The site on this IS110 family transposase from Bacteroidota posed a mixed chemical problem. Its mostly helical surface set hydrophobic side chains among lysines, histidines and other polar groups, so a binder had to cover the greasy patches while leaving their polar neighbours with partners or access to water.

Target sequence: MKYIGIDIAKSSFVAAFPKGKGYTTATYKNDPNGIAIFLSKRDKCLDHCVLEATGNYGCLLVKMLLEADLSVSVINPKQIKHFTKVVNHITKTDKVDAELISLYGSKMEPKPYKMPLASIQALKQQKTLFAQLKKTIDNVL

Starting minibinder, 64 residues: HLSDEEMEFILKEIVIESIYEAVEKGQDIREAADKIMAVIEEEFPGMPEIVRSMREFLENVKSL

Predicted complex (target, then binder):
């Protein structure tokens, strides 16, 4: 699985592609033509796109990724922020945002974007356990 | 009920949030990771595959 990190803005997005121990990056227009160019080079079986929820700018891209049957994860910006701060503390990296989002994908292995009913019911049952776990961790730190 | 993969993802998010908070307070990341691992081992004694996965994850966090 290749986790492609996407840093999206109003008129463009940057994609980071894992290559060896590093990344190659490319910039695409955030419109139907630019997204089609990005999609033309993707592999449905190997590629997993990861991006953060950044208001409305990602809506077209996510729609077109899903229509192309590509795996995509949309991540809470707070979780990307936490991950990035931890990584920067350890390695003093100069990675760009798209590369950090790709790294998040490879380490966290997020589920593809969808809304499973069973997961909603399981989440309700597990809410107290996760809150207690977080509290226990905080007490020892 | 959550799958093992869903559980591991949620646990990783909790761990990253806790380490971020510890680092913001000036705590050593390696010591924070070791304390967190001890909690996970204590809280999940019947789930050895999840515990093993989280141990590997926390060792990787120390070297991220």
């Amino acid at each position: 699985m290749k986790y492609i990190g996407i840093d999206i803005a109003k008129s463009s997005f940057v994609a980071a592609f894992p290559k060896g121990k590093g990344y190659t990056t490319a910039t695409y227009k955030n419109d139907p033509n630019g997204i089609a160019i990005f999609l033309s080079k993707r592999d449905k079986c190997l590629d997993h796109c990861v991006l953060e929820a950044t208001g409305n700018y990602g809506c077209l891209l996510v729609k077109m990724l899903l229509e192309a049957d590509l795996s995509v994860s949309v991540i809470n910006p707070k979780q990307i922020k936490h991950f990035t701060k931890v990584v920067n503390h350890i390695t003093k990296t100069d990675k760009v945002d798209a590369e950090l989002i790709s790294l998040y994908g490879s380490k966290m292995e997020p589920k593809p974007y969808k809304m499973p009913l069973a997961s909603i019911q399981a989440l309700k049952q597990q809410k107290t356990l996760f809150a207690q776990l977080k509290k226990t961790i905080d007490n020892v730190l | 009920h959550l799958s093992d993969e869903e559980m591991e993802f949620i646990l990783k998010e909790i761990v990253i949030e806790s380490i971020y908070e510890a680092v913001e307070k000036g705590q050593d990341i390696r010591e924070a990771a070791d304390k967190i691992m001890a909690v996970i081992e204590e809280e999940f004694p019947g789930m050895p595959e999840i515990v093993r996965s989280m141990r590997e994850f926390l060792e990787n966090v120390k070297s991220l």

The structures and binding outcomes here were all computed predictions, and none was measured. A script chose the replacements, always in the binder, and made each variant from the baseline, meaning the best design up to that point.

## Variant 1: M7Y, S18Y, E43I

Binder Met7 rested on target Phe130, and binder Glu43 on target Leu133, while binder Ser18 grazed target Lys134, Ile137, Asp138 and Leu141. In the prediction, this variant looked like a worse binder than the baseline. It could not be placed reliably. Tyrosine may have crowded the space around the small serine, but that replacement was not tested alone.

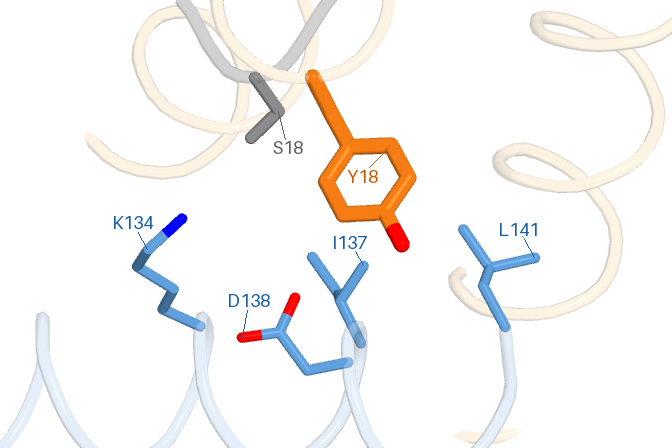
S18Y beside target Lys134, Ile137, Asp138 and Leu141, with the old side chain gray, the new one orange and target residues blue. Each close-up shows one of several predicted models, with close polar atoms joined by dashes; the text counts only contacts that most of the models share.

## Variant 2: F57Q, L64Y

Binder Phe57 lay against target Met108, and the binder's terminal Leu64 against target Ile90 and Lys107. For this pair, the computed binding verdict was unfavorable. No dependable pose emerged, though exchanging an aromatic ring for a polar amide plausibly removed hydrophobic cover from the methionine.

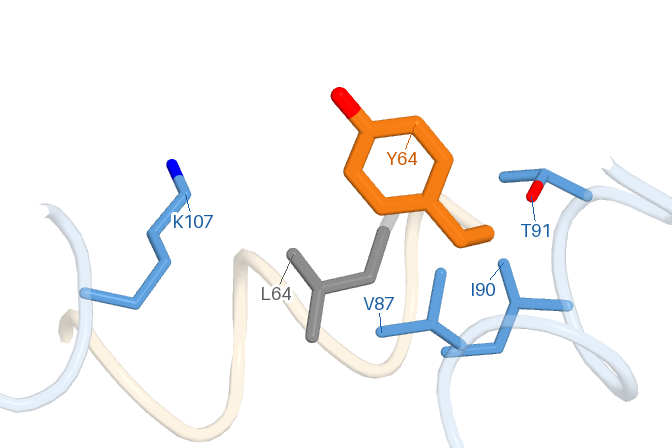
L64Y, laid onto the earlier pose, near target Val87, Ile90, Thr91 and Lys107.

## Variant 3: L2F, A32L

Binder Leu2 touched target Phe130, and binder Ala32 just reached target Leu141. The replacements were annotated as affinity-reducing in the prediction. Both added hydrophobic bulk, but the pose was too uncertain to explain the loss.

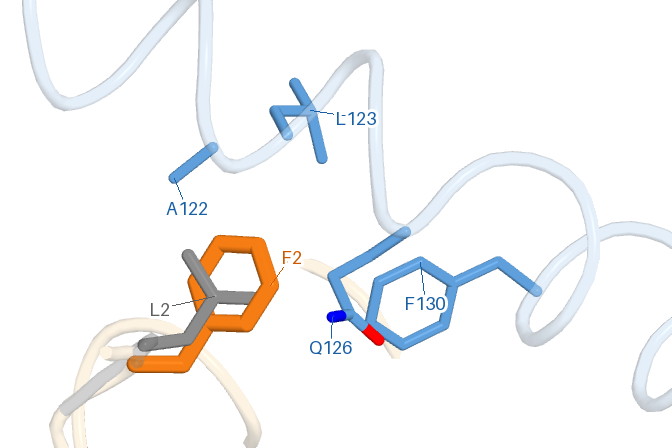
L2F with target Ala122, Leu123, Gln126 and Phe130.

## Variant 4: I16V, L64I

Binder Ile16 sat against target His82, Phe83 and Met108, and binder Leu64 against target Ile90 and Lys107. After these replacements, the binder was expected to lose affinity relative to the baseline. Its placement was unresolved. Valine, one carbon smaller than isoleucine, may have underfilled the space at position 16.

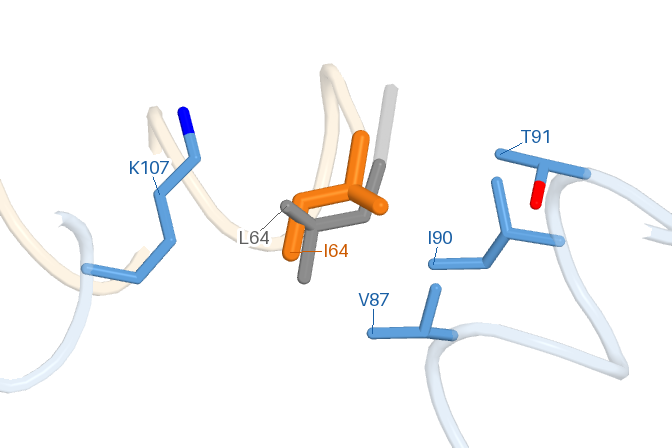
L64I beside target Val87, Ile90, Thr91 and Lys107.

## Variant 5: E21I, V61L

Binder Glu21 formed a salt bridge with target Lys134 but also lay near the like charge of target Asp138. Binder Val61 skimmed target Ile90. So here was the deal: the variant was predicted to bind about the same, and the starting design remained the baseline.

Binder Ile21 hardly reached the lysine. Binder Leu61 settled against target Val86 and Ile90, while binder Leu64 lost its packing. The gains and losses may have cancelled.

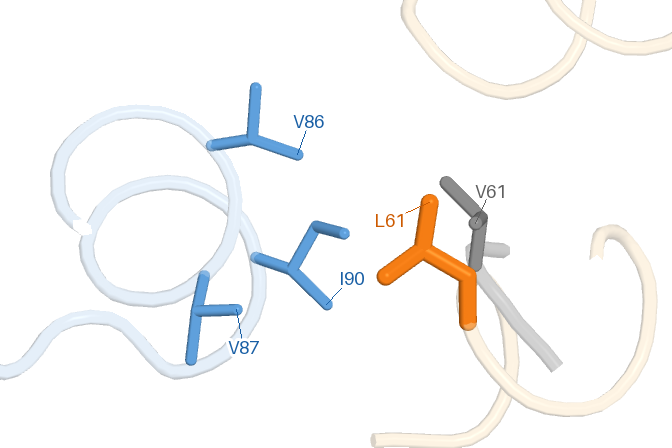
V61L with target Val86, Val87 and Ile90.

## Variant 6: E5Y, F9Y

Binder Glu5 leaned on target Lys111, and binder Phe9 on target Met108 and Pro110. As modelled, this variant looked like a far better binder, and it became the baseline.

Binder Tyr9 now lay against target Asn76 and Leu117, while binder Tyr5 only brushed target Lys114. Binder Glu8 gained a salt bridge to target Lys111, and binder Ile10 and Leu11 reached target Leu123 and Phe130, respectively, although some packing further along the helix was lost. Tyrosine's ring and hydroxyl may have suited this partly polar surface and helped reseat the first helix, but the credit belonged to the pair.

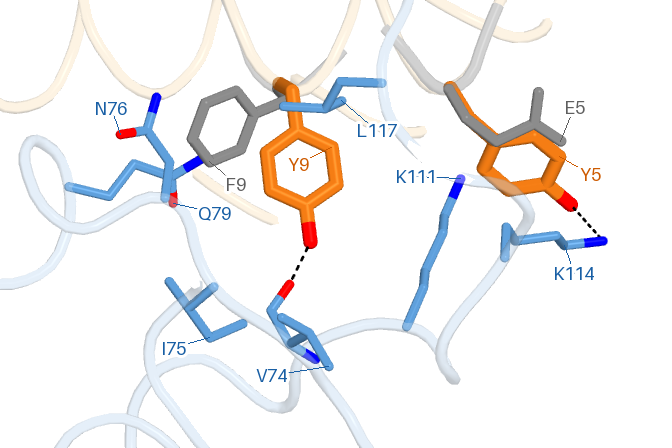
F9Y and E5Y, with the old binder laid onto the new pose, among target residues including Asn76, Lys111, Lys114 and Leu117.

## Variant 7: E8W, V39H

Binder Glu8 held the salt bridge to target Lys111, and binder Val39 nestled among target Thr136, Ile137 and Val140. Here the predicted binding verdict was strongly unfavorable. There was no trustworthy pose, but tryptophan could not keep the charge pair, and histidine probably fitted the valine's compact patch poorly.

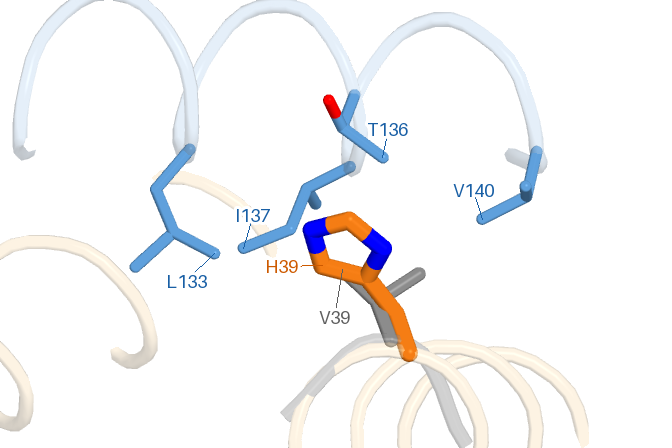
V39H, laid onto the earlier pose, with target Leu133, Thr136, Ile137 and Val140.

## Variant 8: E6F, A32W

Binder Glu6 contacted target Leu117, and binder Ala32 lightly met target Leu141. The computed annotation for the pair was strongly affinity-reducing. Two large rings may have been hard to accommodate, though no reliable geometry was available to show it.

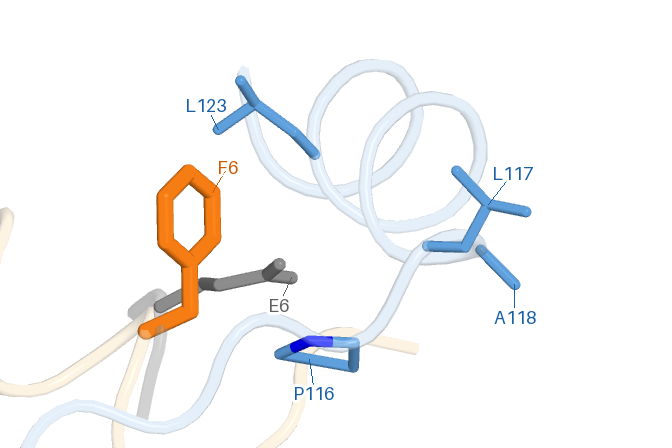
E6F near target Pro116, Leu117, Ala118 and Leu123.

## Variant 9: E17D, E21L, Q27R

Binder Glu17 rested on target His82, binder Glu21 paired with target Lys134, and binder Gln27 hydrogen-bonded to the backbone of target Leu141. After these replacements, the binder showed a large predicted loss in affinity and had no convincing pose. Losing the salt bridge seemed an incomplete explanation, since variant 5 had tolerated that.

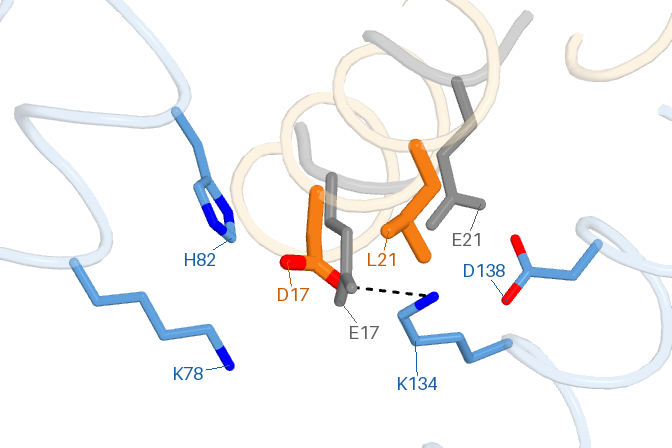
E17D and E21L with target Lys78, His82, Lys134 and Asp138.

## Variant 10: E21L, F44S, L64F

Binder Glu21 paired with target Lys134, binder Phe44 covered target Leu133, and binder Leu64 now touched target Phe83 and Lys107. The deal this time was much weaker predicted binding. The pose was uncertain; shrinking phenylalanine to serine may have uncovered the target leucine, but any of the replacements could have contributed.

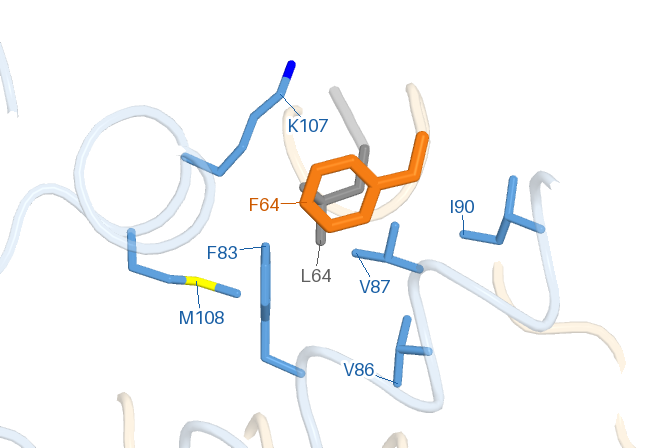
L64F among target Phe83, Val86, Val87, Ile90, Lys107 and Met108.

## Variant 11: K12G, I16M

Binder Lys12 made only glancing contact with target Gln79, while binder Ile16 lay against target Gln79, His82 and Phe83. This variant looked like a better binder in the prediction, and both replacements were carried forward.

Binder Met16 kept those neighbours and added target Met108, plausibly because its flexible, unbranched chain reached further. Binder Gly12 still scarcely met the target. Hydrogen bonds also appeared from binder Tyr5 to the backbone of target Val74, and from the backbone of binder Tyr9 to target Asn76. Removing the lysine might have helped the helix settle, but the two effects were not separated.

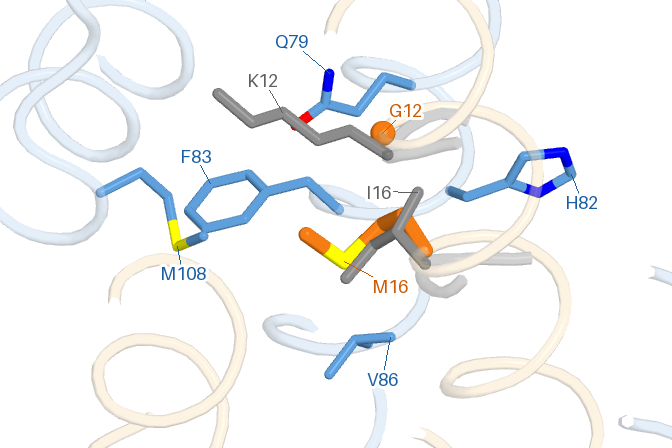
I16M and K12G with target Gln79, His82, Phe83, Val86 and Met108.

## Variant 12: I10V, E13S, N60W

Binder Ile10 touched target Leu123 and Phe130. Binder Glu13 hydrogen-bonded to target Asn76, and binder Asn60 to the backbone of target Met108. The modelled binding verdict was heavily unfavorable. No firm pose resulted, but serine was probably too short, and tryptophan too differently shaped, to preserve those hydrogen bonds.

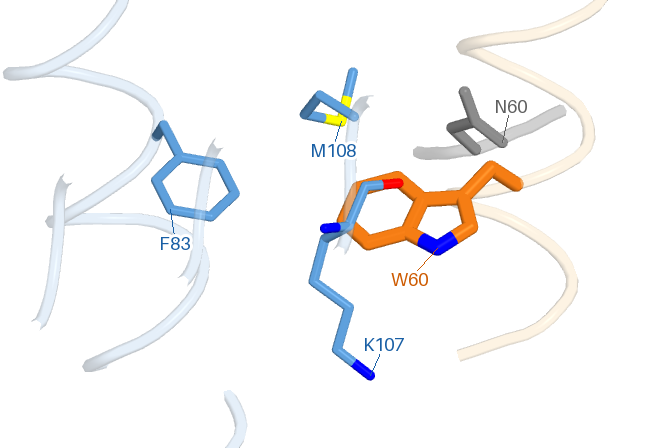
N60W, laid onto the earlier pose, beside target Phe83, Lys107 and Met108.

## Variant 13: E17D, V61A

Binder Glu17 spanned target His82 and Lys134, and binder Val61 rested on target Met108. The prediction marked this pair as sharply affinity-reducing.

Binder Asp17 kept only the histidine contact, binder Ala61 hardly reached the methionine, and target Lys111 lost its salt bridge to binder Glu8 and its hydrogen bond to binder Ser53. Aspartate preserved the charge, so lost reach seemed the likelier problem.

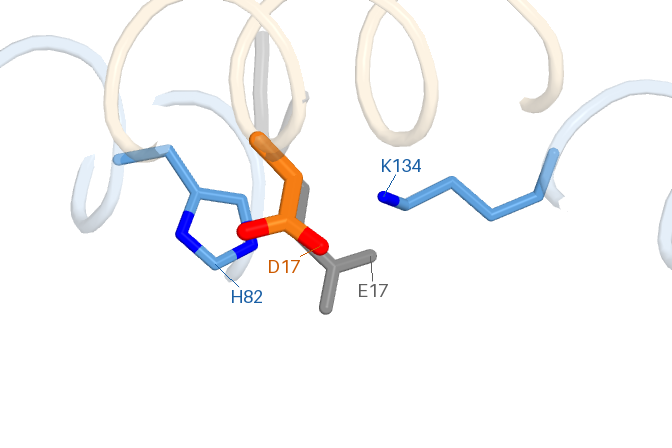
E17D with target His82 and Lys134.

## Variant 14: H1D, E6D, S63D

Binder His1 had no persistent target contact, binder Glu6 hydrogen-bonded to the backbone of target Ala118, and binder Ser63 grazed target Lys107. After these replacements, predicted affinity fell below that of the baseline. Binder Asp6 retained the hydrogen bond, and the other aspartates found no lasting partners. The contacts did not clearly explain the loss.

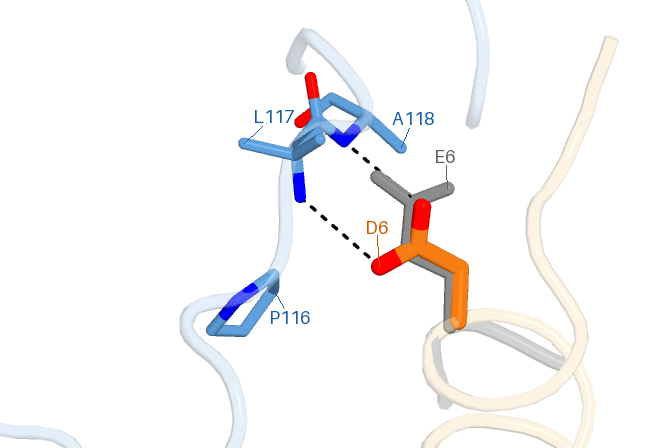
E6D beside target Pro116, Leu117 and Ala118.

## Variant 15: Y20I, N60V

Binder Tyr20 lay across target Lys85 and Val86, while binder Asn60 hydrogen-bonded to the backbone of target Met108. The upshot was that this variant was expected to bind far worse. It could not be positioned with confidence. Valine's side chain could not hydrogen-bond, and isoleucine offered less surface than tyrosine, so either may have mattered.

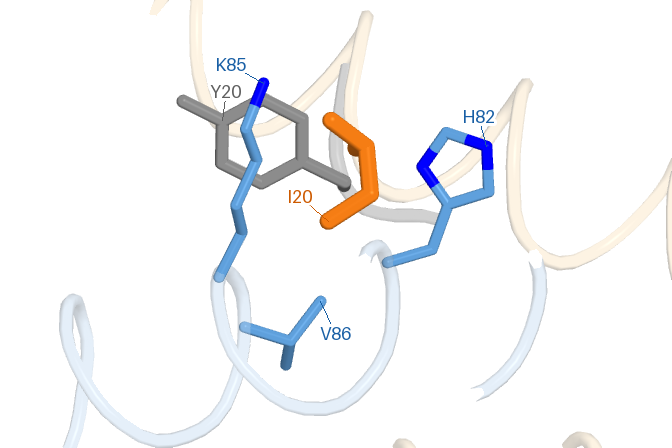
Y20I with target His82, Lys85 and Val86.

## Variant 16: A32F, V39N

Binder Ala32 skimmed target Leu141, and binder Val39 fitted against target Thr136, Ile137 and Val140. As computed, the variant looked like a worse binder than the baseline.

Binder Phe32 found room against target Val140 and Leu141, but binder Asn39 lacked the contact with target Ile137. Binder Leu2 and Met7 also came away from target Phe130, suggesting that local packing had been gained at a cost elsewhere.

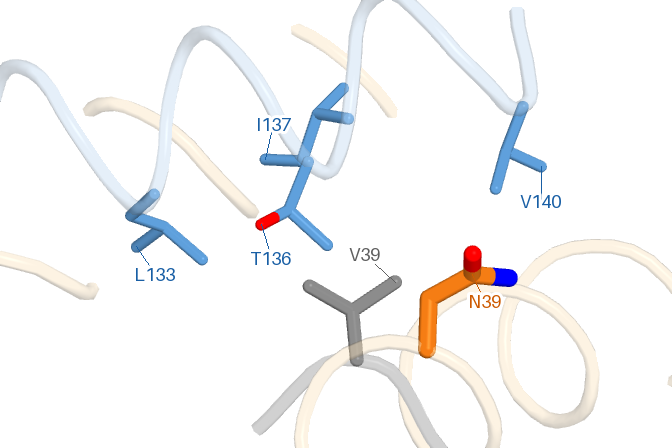
V39N near target Leu133, Thr136, Ile137 and Val140.

## Variant 17: I10M, I14V, E56Y

Binder Ile10 contacted target Leu123 and Phe130, binder Ile14 contacted target Phe130 and Lys134, and binder Glu56 had no stable target partner. The predicted binding verdict was favorable, and all three replacements entered the baseline.

Binder Met10 and Val14 kept the same neighbours, while binder Tyr56 lay against target Glu109 and hydrogen-bonded to it. Swapping an acid for a hydrogen-bond donor near a target acid was a plausible source of the gain, although no variant isolated it.

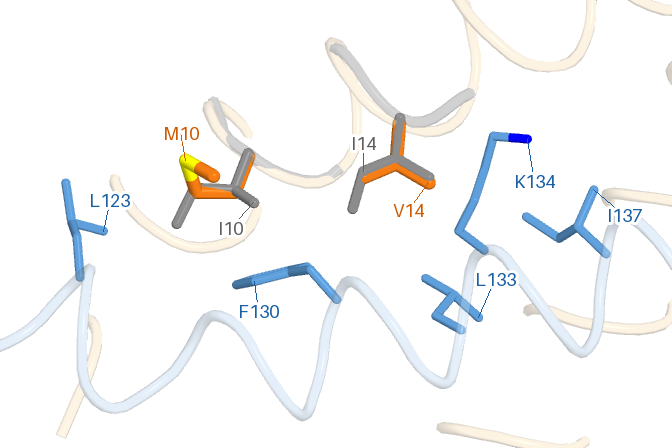
I14V and I10M with target Leu123, Phe130, Leu133, Lys134 and Ile137.

## Variant 18: M7L, V61A

Binder Met7 rested on target Phe130, and binder Val61 on target Met108. The computed annotation was affinity-neutral, so the baseline stayed.

Binder Leu7 kept the ring contact, binder Ala61 largely let go of the methionine, and binder Leu64 gained target Val86. Tolerance of V61A here pointed toward E17D as the larger problem in variant 13, though the backgrounds differed.

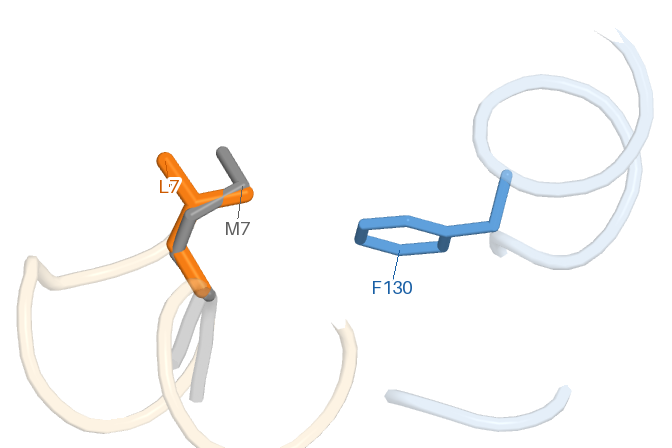
M7L beside target Phe130.

## What the predictions favored

The best design came from variant 17 and carried E5Y, F9Y, I10M, K12G, I14V, I16M and E56Y. It was predicted to bind far better than the start, with a confidently modelled interface.

Final sequence: HLSDYEMEYMLGEVVMESIYEAVEKGQDIREAADKIMAVIEEEFPGMPEIVRSMRYFLENVKSL

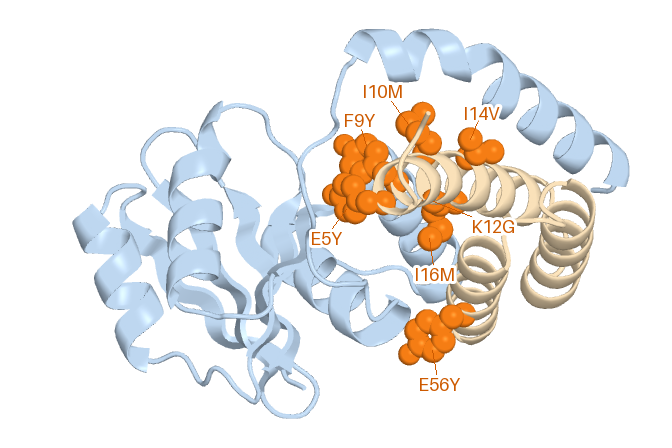
The final complex, with the target pale blue, the binder pale orange and side chains that differ from the start as orange spheres.

The binder's first helix carried much of the interface. The predictions favored tyrosines at binder positions 5 and 9 near target Val74 and Asn76, nonpolar chains at 2, 7, 10, 11 and 14 around target Phe130, and a long, flexible hydrophobic chain at 16 reaching target Phe83 and Met108. They also favored keeping binder Tyr20, Val39, Phe44 and Phe57 as cover for the other greasy patches.

On the polar side, they favored binder Glu8 opposite target Lys111, glutamate's full length at binder position 17, and hydrogen-bonding side chains at binder positions 13, 56 and 60 for target Asn76, Glu109 and the Met108 backbone, respectively.

They disfavored variants with bulk at binder position 32, polar residues at 39, aspartate at 17 or hydrophobic residues at 60. Since every variant combined replacements, these recurring patterns were a better guide to what to avoid than any single result.